The target is a DUF1508 domain-containing protein from Actinomycetota, possibly a single domain of it. The binding site spans strands and loops, offering aromatic surfaces alongside charged side chains.

Target sequence: MRFEIKADKGGNYSWWLISSNGQTVAWAGESFASKSNAKRAASSFKAGASAAAFEVYEDKGGHYRWRARRGGNTVAVGGEAFASKSNAQRAADNVQGKAGDADLGE

The binder is a nanobody, with three variable loops, CDR1 to CDR3, on a framework.

Starting sequence: QVQLQESGGGLVQAGGSLRLSCAASGTTGDLIRMGWYRQAPGKEREFVATIFETGATRYADSVKGRFTISRDNAKNTVYLQMNSLKPEDTAVYYCAVSLGPFDEDDYWGQGTQVTVSS

Here is the predicted structure of the unmutated complex.
Amino acid sequence: MRFEIKADKGGNYSWWLISSNGQTVAWAGESFASKSNAKRAASSFKAGASAAAFEVYEDKGGHYRWRARRGGNTVAVGGEAFASKSNAQRAADNVQGKAGDADLGE
Amino acid sequence: QVQLQESGGGLVQAGGSLRLSCAASGTTGDLIRMGWYRQAPGKEREFVATIFETGATRYADSVKGRFTISRDNAKNTVYLQMNSLKPEDTAVYYCAVSLGPFDEDDYWGQGTQVTVSS
Repeated sequence: MRFEIKADKGGNYSWWLISSNGQTVAWAGESFASKSNAKRAASSFKAGASAAAFEVYEDKGGHYRWRARRGGNTVAVGGEAFASKSNAQRAADNVQGKAGDADLGE
Repeated sequence: QVQLQESGGGLVQAGGSLRLSCAASGTTGDLIRMGWYRQAPGKEREFVATIFETGATRYADSVKGRFTISRDNAKNTVYLQMNSLKPEDTAVYYCAVSLGPFDEDDYWGQGTQVTVSS
């Protein structure tokens, strides 16, 4: 897994967590004013992922997604929707277990 | 097919207020991102504000403190409360929404004119 820091269409920045097979497995769930702020948010999620509360929920389309919460805030969101709750839970557990070892660069 | 319906534009004197609304229909999942852009004549379209499914918000520096973005998830509707309007805010305002974490999934409204007279 590796973190990517990229700009969106509005010129704001975010972070994405990319698996070794190129899939987006998580992202910040928001954008930030600068690349530096996005990198700081990614670093904070990397350091705190094992302590975060990962929640699986059903979206309005009947698919399952996950989010990670810490200190009353959503700090990460799953990169895709799943047809089954168990697949969403497995994806969340994998991110929680591996995010701390993901490459963020410096 | 996601369809967007914007409302609330119009003519207002400087210092006045307007509230824009944009209702999304035909979605197949949650709206991850909802936001507003604007384009003045002869200028590039510019970012105004975005609100995310998480509740986080972003504002352009030129509108910070004067504009407030909010959303009603039950109605799939995003709002832009525009206070202390200036002639420089005159533009067509576009609603944009996204079902994914990437910009290439954005859907756009037809735009609503906001005109601020001095």

Numbering runs sequentially along each chain, without an antibody scheme, and mutations always refer to the binder. Each round mutates the baseline, the best design so far. All structures and binding outcomes here are computed predictions, with no measured affinities behind them.

Problem, round 1. With p.Arg58Gly, would the predicted complex be more or less stable?

Solution. Far less stable. In CDR2, Arg58 lies against target Ser31, Phe32 and Ala33; the variant cannot be placed confidently. Glycine probably leaves this patch uncovered and loosens the backbone.

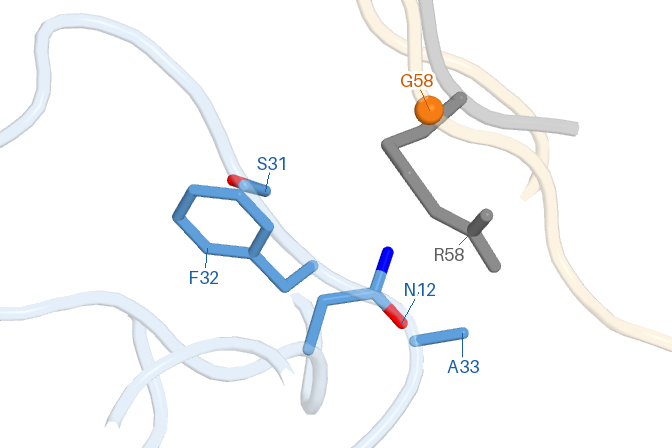
The p.Arg58Gly mutation, old side chain gray and new residue orange, beside target Asn12, Ser31, Phe32 and Ala33 in blue. Throughout, dashed lines are the polar contacts of just the one model drawn; only those that persist from model to model count as bonds in the text.

Problem, round 2. Could p.Gly29Phe + p.Arg58Asn + p.Glu104Asp tighten the predicted hold?

Solution. No, it becomes far looser. Originally, CDR1's Gly29 grazes target Asp59 and Gly61, and CDR3's Glu104 grazes target Lys9. With these changed and Arg58 shortened, no reliable pose emerges, and blame cannot be assigned.

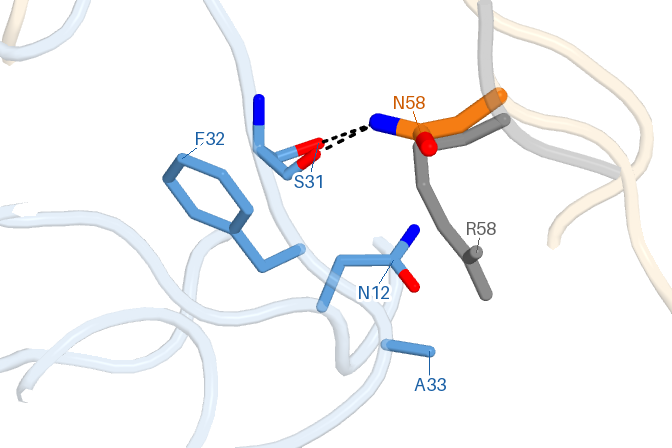
Mutation p.Arg58Asn beside target Asn12, Ser31, Phe32 and Ala33.

Problem, round 3. Claim: p.Gly29Leu + p.Glu104Asp binds better than the baseline in prediction. Agree or disagree?

Solution. Disagree; predicted binding is far worse. The pose is again uncertain although Arg58 remains. Binder position 29 may need glycine's backbone freedom, but the shortened acid at 104 could also contribute.

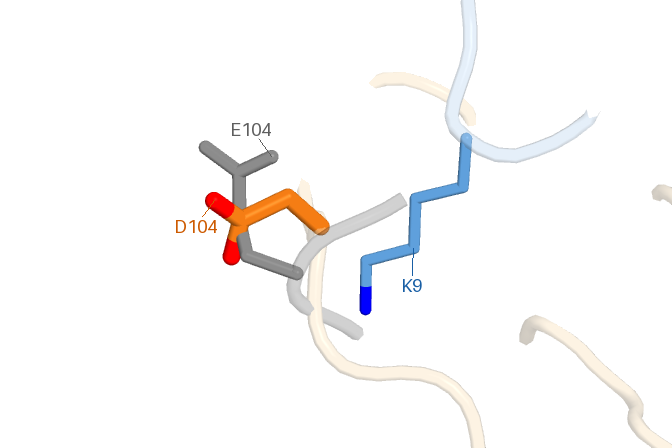
Mutation p.Glu104Asp, laid onto the baseline pose, near target Lys9.

Problem, round 4. Does p.Leu99Glu weaken the modelled interaction?

Solution. No, it tightens. In CDR3, Leu99 has no consistent target contact, whereas glutamate just reaches target Arg65. Opposite charges may help, though the contact is marginal. This becomes the baseline.

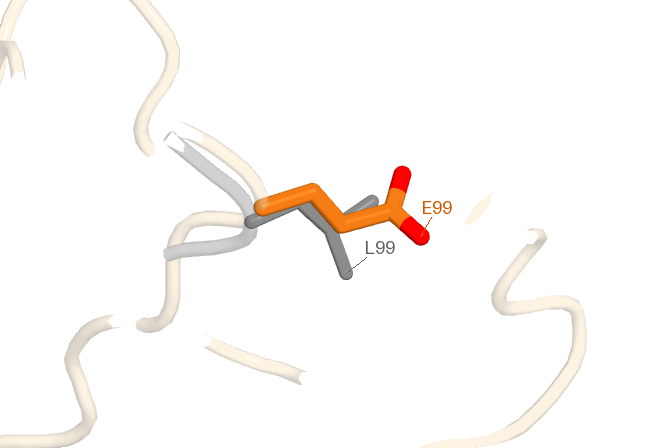
Mutation p.Leu99Glu, with no target residue close enough to draw.

Problem, round 5. Is predicted binding worse or better with p.Gly29Tyr + p.Asp103Asn?

Solution. Worse. CDR3's Asp103 packs against target Asp8 and Lys9 and hydrogen-bonds with the latter, including its backbone; asparagine only brushes Lys9. That loss may outweigh Tyr29's new packing on target His63 and Ala81 and binder Glu53's salt bridge to target Arg65.

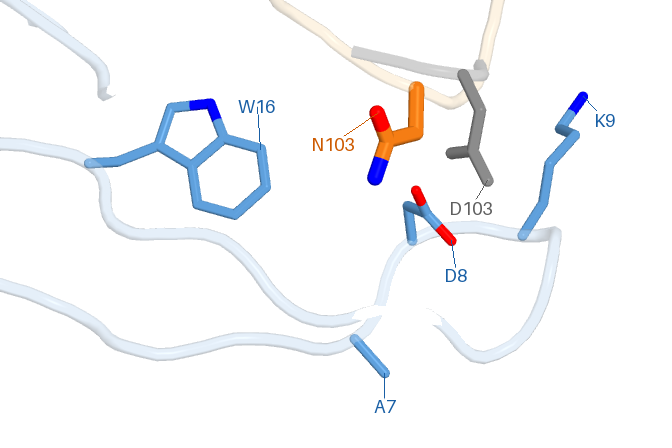
Mutation p.Asp103Asn beside target Ala7, Asp8, Lys9 and Trp16.

Problem, round 6. Would p.Arg58Trp make the computed complex more or less stable?

Solution. Much less stable. In this baseline, Arg58 also hydrogen-bonds to target Asn12. Tryptophan yields no dependable pose, perhaps because its broad, rigid ring cannot fit where a flexible chain does.

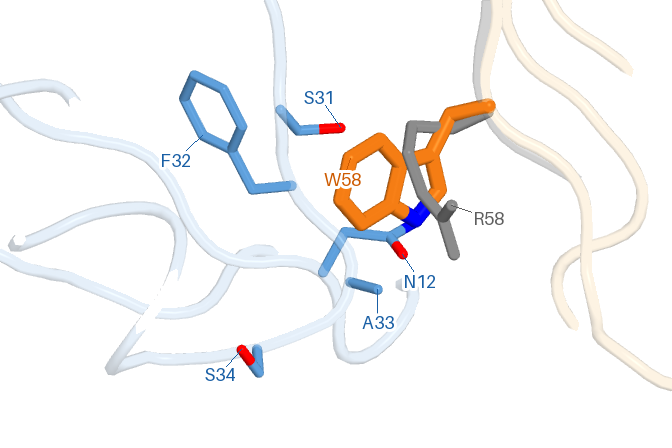
Mutation p.Arg58Trp, laid onto the baseline pose, beside target Asn12 and Ser31 through Ser34.

Problem, round 7. Could p.Phe52Leu give a tighter modelled hold?

Solution. No, a far looser one. CDR2's Phe52 rests on target Trp27, Gly29, Glu30 and Ser31, while leucine leaves the placement unresolved. Both are hydrophobic, so the flat aromatic shape probably matters.

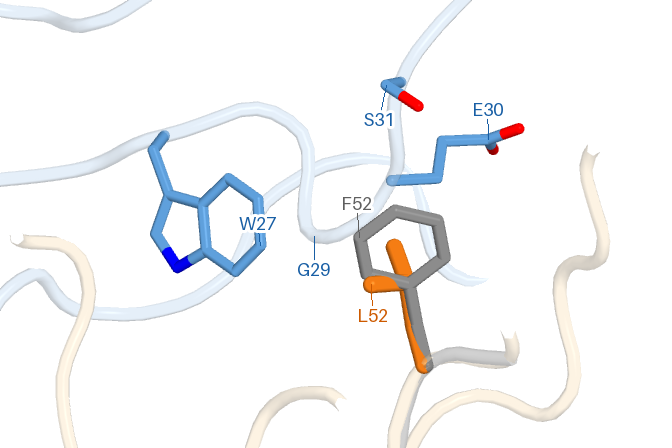
Mutation p.Phe52Leu, laid onto the baseline pose, beside target Trp27, Gly29, Glu30 and Ser31.

Problem, round 8. Claim: p.Arg58Ile + p.Phe102Asp improves on the baseline. Do the predictions agree?

Solution. They agree; it is expected to bind better. Ile58 gives up arginine's hydrogen bond but packs on target Asn12, Phe32 and Ala33, plausibly suiting a compact hydrophobe. In CDR3, Asp102 abandons phenylalanine's packing on target Trp16 and Thr24, while binder Arg33 gains contact with target Trp27. Neither mutation can be credited alone; both join the baseline.

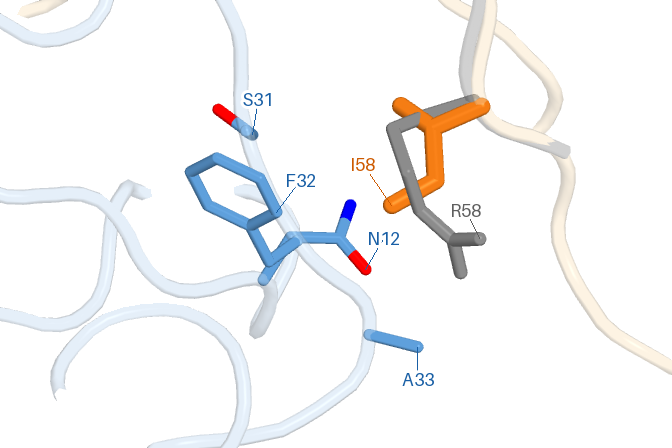
Mutation p.Arg58Ile beside target Asn12, Ser31, Phe32 and Ala33.

Problem, round 9. Does p.Asp103Glu weaken the predicted interaction?

Solution. No, it is essentially unaffected. Glutamate keeps aspartate's contacts with target Asp8 and Lys9, including the close approach of like charges. Either acid apparently fits, and the baseline keeps aspartate.

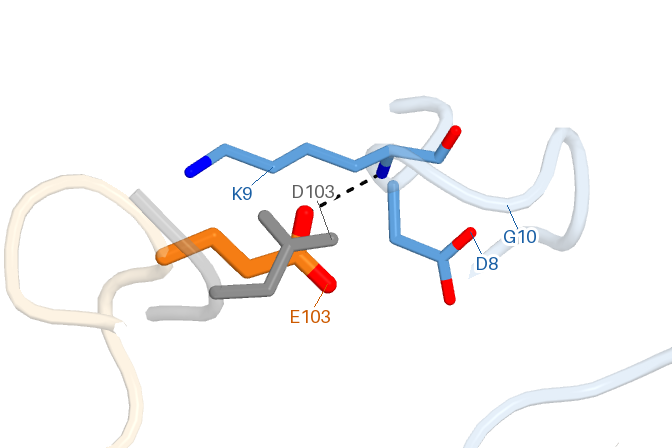
Mutation p.Asp103Glu beside target Asp8, Lys9 and Gly10.

Problem, round 10. Is computed binding worse or better with p.Ile58Asn + p.Glu104Asp?

Solution. Worse. Asn58 hydrogen-bonds to the backbone of target Ser31 but loses isoleucine's packing on Phe32 and Ala33, possibly a poor exchange. Binder Arg33 also loses target Asp8 and Trp27. Either acid at 104 only skims target Lys9.

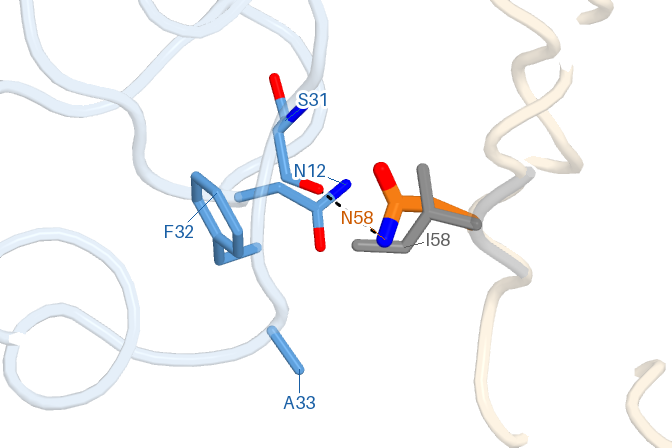
Mutation p.Ile58Asn beside target Asn12, Ser31, Phe32 and Ala33.

Problem, round 11. With p.Glu104Asp alone, would the modelled complex be more or less stable?

Solution. About equally stable, so the baseline stands. The glancing contact with target Lys9 persists. This points to Asn58 as the liability in round 10 and, less directly, to Leu29 in round 3.

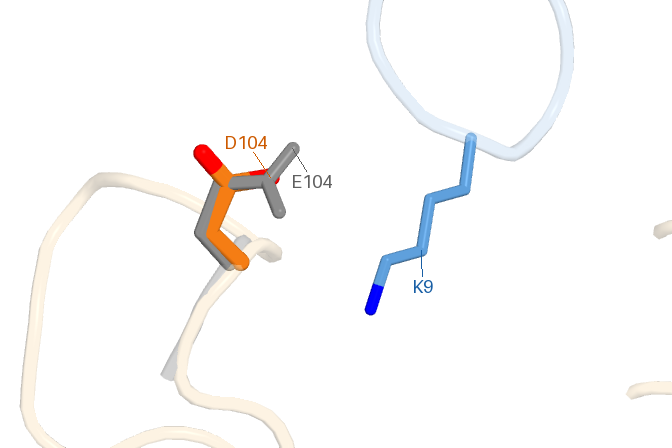
Mutation p.Glu104Asp near target Lys9.

Problem, round 12. Could p.Gly29Ser + p.Phe52Leu tighten the computed hold?

Solution. No, it is far looser, and the pose is uncertain. Removing the ring that meets target Trp27 does this by itself in round 7, so serine's effect remains unknown.

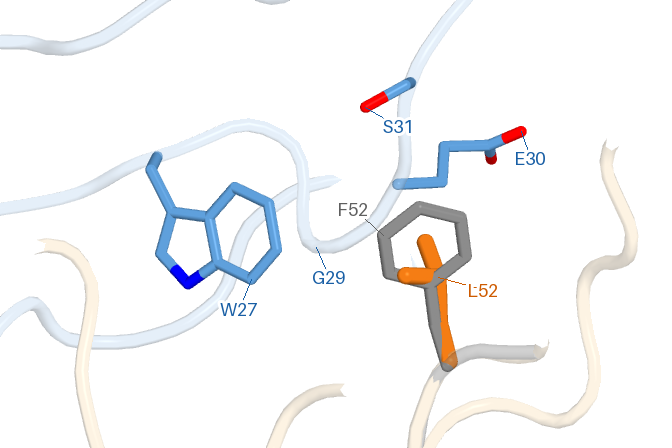
Mutation p.Phe52Leu, laid onto the baseline pose, beside target Trp27, Gly29, Glu30 and Ser31.

Problem, round 13. Claim: p.Asp103Asn + p.Asp106Asn is a better predicted binder than the baseline. Agree or disagree?

Solution. Disagree; it is expected to bind worse. Asn103 avoids the like-charge approach to target Asp8 and keeps its packing, but loses some hydrogen bonding with target Lys9. Position 106, also in CDR3, loses its faint Lys9 contact. Removing negative charge near this lysine may be the cost.

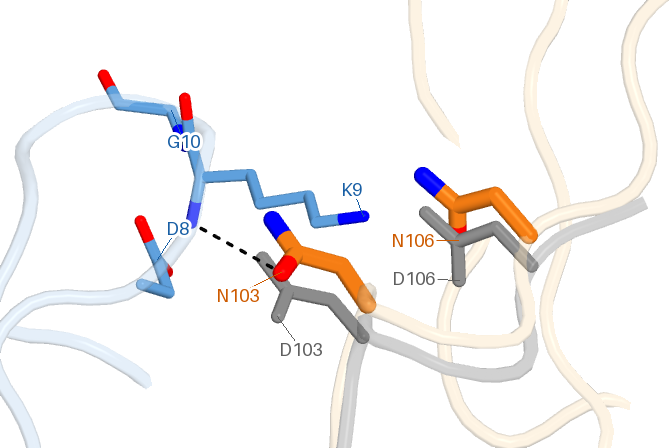
Mutations p.Asp103Asn + p.Asp106Asn near target Asp8, Lys9 and Gly10.

Problem, round 14. Does p.Glu99Asp + p.Pro101Phe weaken the modelled interaction?

Solution. Yes, greatly. In the baseline, Glu99 makes a backbone hydrogen bond with target Arg65, and Pro101 sits on target Trp27. The variant shifts and loses both contacts, leaving Phe101 grazing target Glu80 and Ala81. Proline's rigidity may help shape CDR3, although neither mutation is isolated.

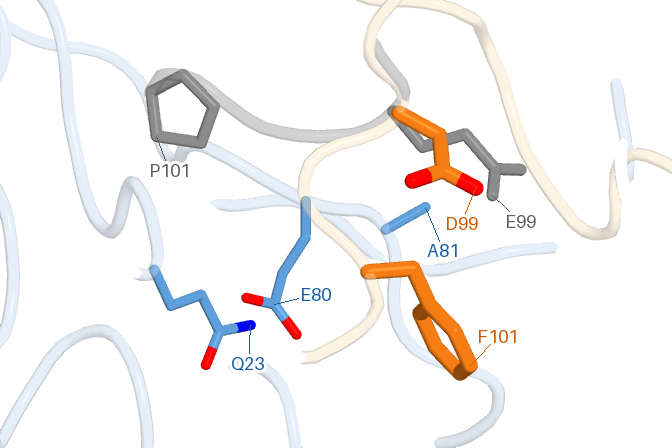
Mutations p.Glu99Asp + p.Pro101Phe, with the old binder laid onto the new pose, near target Gln23, Glu80 and Ala81.

Problem, round 15. Is predicted binding worse or better with p.Asp30Ser + p.Glu99Pro?

Solution. Far worse. CDR1's Asp30 packs on target Asp59 and Lys60 and hydrogen-bonds to the Lys60 backbone. The binder shifts, and neither Ser30 nor Pro99 keeps a lasting target contact. Losing both acids near basic target residues may contribute, as may proline's backbone constraint.

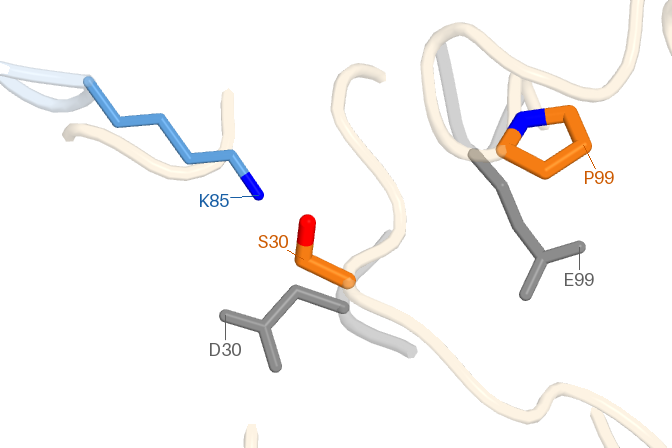
Mutations p.Asp30Ser + p.Glu99Pro, with the old binder laid onto the new pose, near target Lys85.

Problem, round 16. Would p.Ala56Val + p.Ile58Leu + p.Asp106Tyr make the computed complex more or less stable?

Solution. Far less stable. Val56 still meets target Glu30, Leu58 exchanges target Ala33 for Ser31, and Tyr106 packs on target Lys9. However, binder Phe52 loses its packing on target Gly29, and binder Thr54 its hydrogen bond there. The reshaped CDR2 side chains may displace these neighbors.

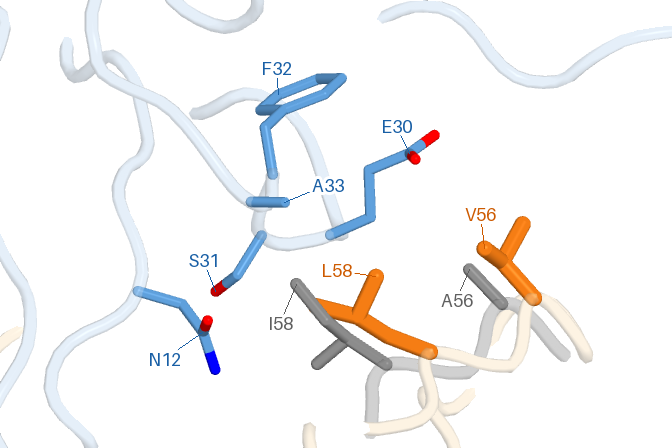
Mutations p.Ala56Val + p.Ile58Leu beside target Asn12 and Glu30 through Ala33.

Problem, round 17. Could p.Gly100Ser + p.Glu104Asp + p.Asp106Tyr give a tighter predicted hold?

Solution. Yes, a far tighter one, and all three are kept. Tyr106 packs on target Lys9, where aspartate only grazes it; aromatic rings suit lysine's long chain. Ser100 and Asp104 make no consistent target contact, though serine might steady CDR3. Binder Glu53 gains a hydrogen bond to target Trp27 and packing on Trp27 and Val77. Since Tyr106 also appears in round 16, it cannot guarantee improvement, and the credit belongs to the combination.

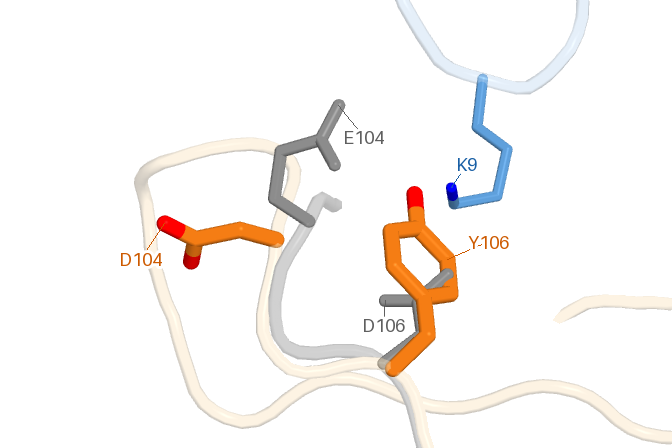
Mutations p.Glu104Asp + p.Asp106Tyr near target Lys9.

The best design carries p.Arg58Ile + p.Leu99Glu + p.Gly100Ser + p.Phe102Asp + p.Glu104Asp + p.Asp106Tyr. It has a confidently modelled interface and is predicted to bind far better than the start.

Final sequence: QVQLQESGGGLVQAGGSLRLSCAASGTTGDLIRMGWYRQAPGKEREFVATIFETGATIYADSVKGRFTISRDNAKNTVYLQMNSLKPEDTAVYYCAVSESPDDDDYYWGQGTQVTVSS

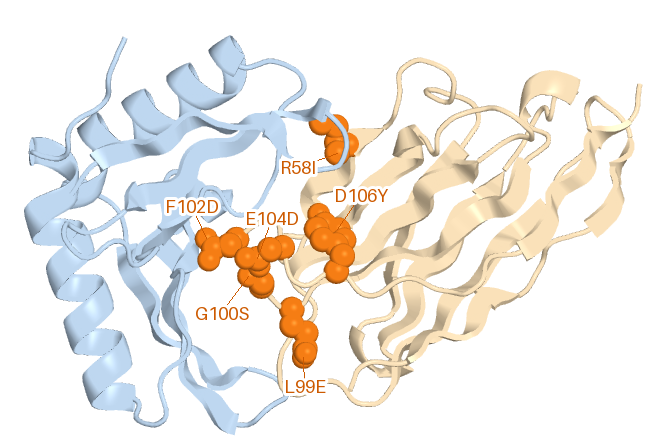
The final complex, target pale blue and binder pale orange, with side chains that differ from the start as orange spheres.

The predictions favor a binder that surrounds target Trp27 with aromatic Phe52, supported by Ile32, Arg33, Glu53 and Pro101. Glu53 also pairs with target Arg65, while Thr54 bonds to the backbone of target Gly29. Binder position 58 does best with compact, hydrophobic isoleucine against target Asn12 and Phe32. Glutamate is preferred at 99, and Asp30 meets the backbone of target Lys60. Near target Lys9, the favored arrangement has an acid at 103 and tyrosine at 106, accompanied by Ser100, while 104 accepts either acid.

The predictions discourage leucine at 52 and glycine, tryptophan or asparagine at 58. On less direct evidence from combined mutations, they also argue against enlarging binder Gly29 or Ala56, neutralizing Asp103, or replacing Asp30, Glu99 or Pro101.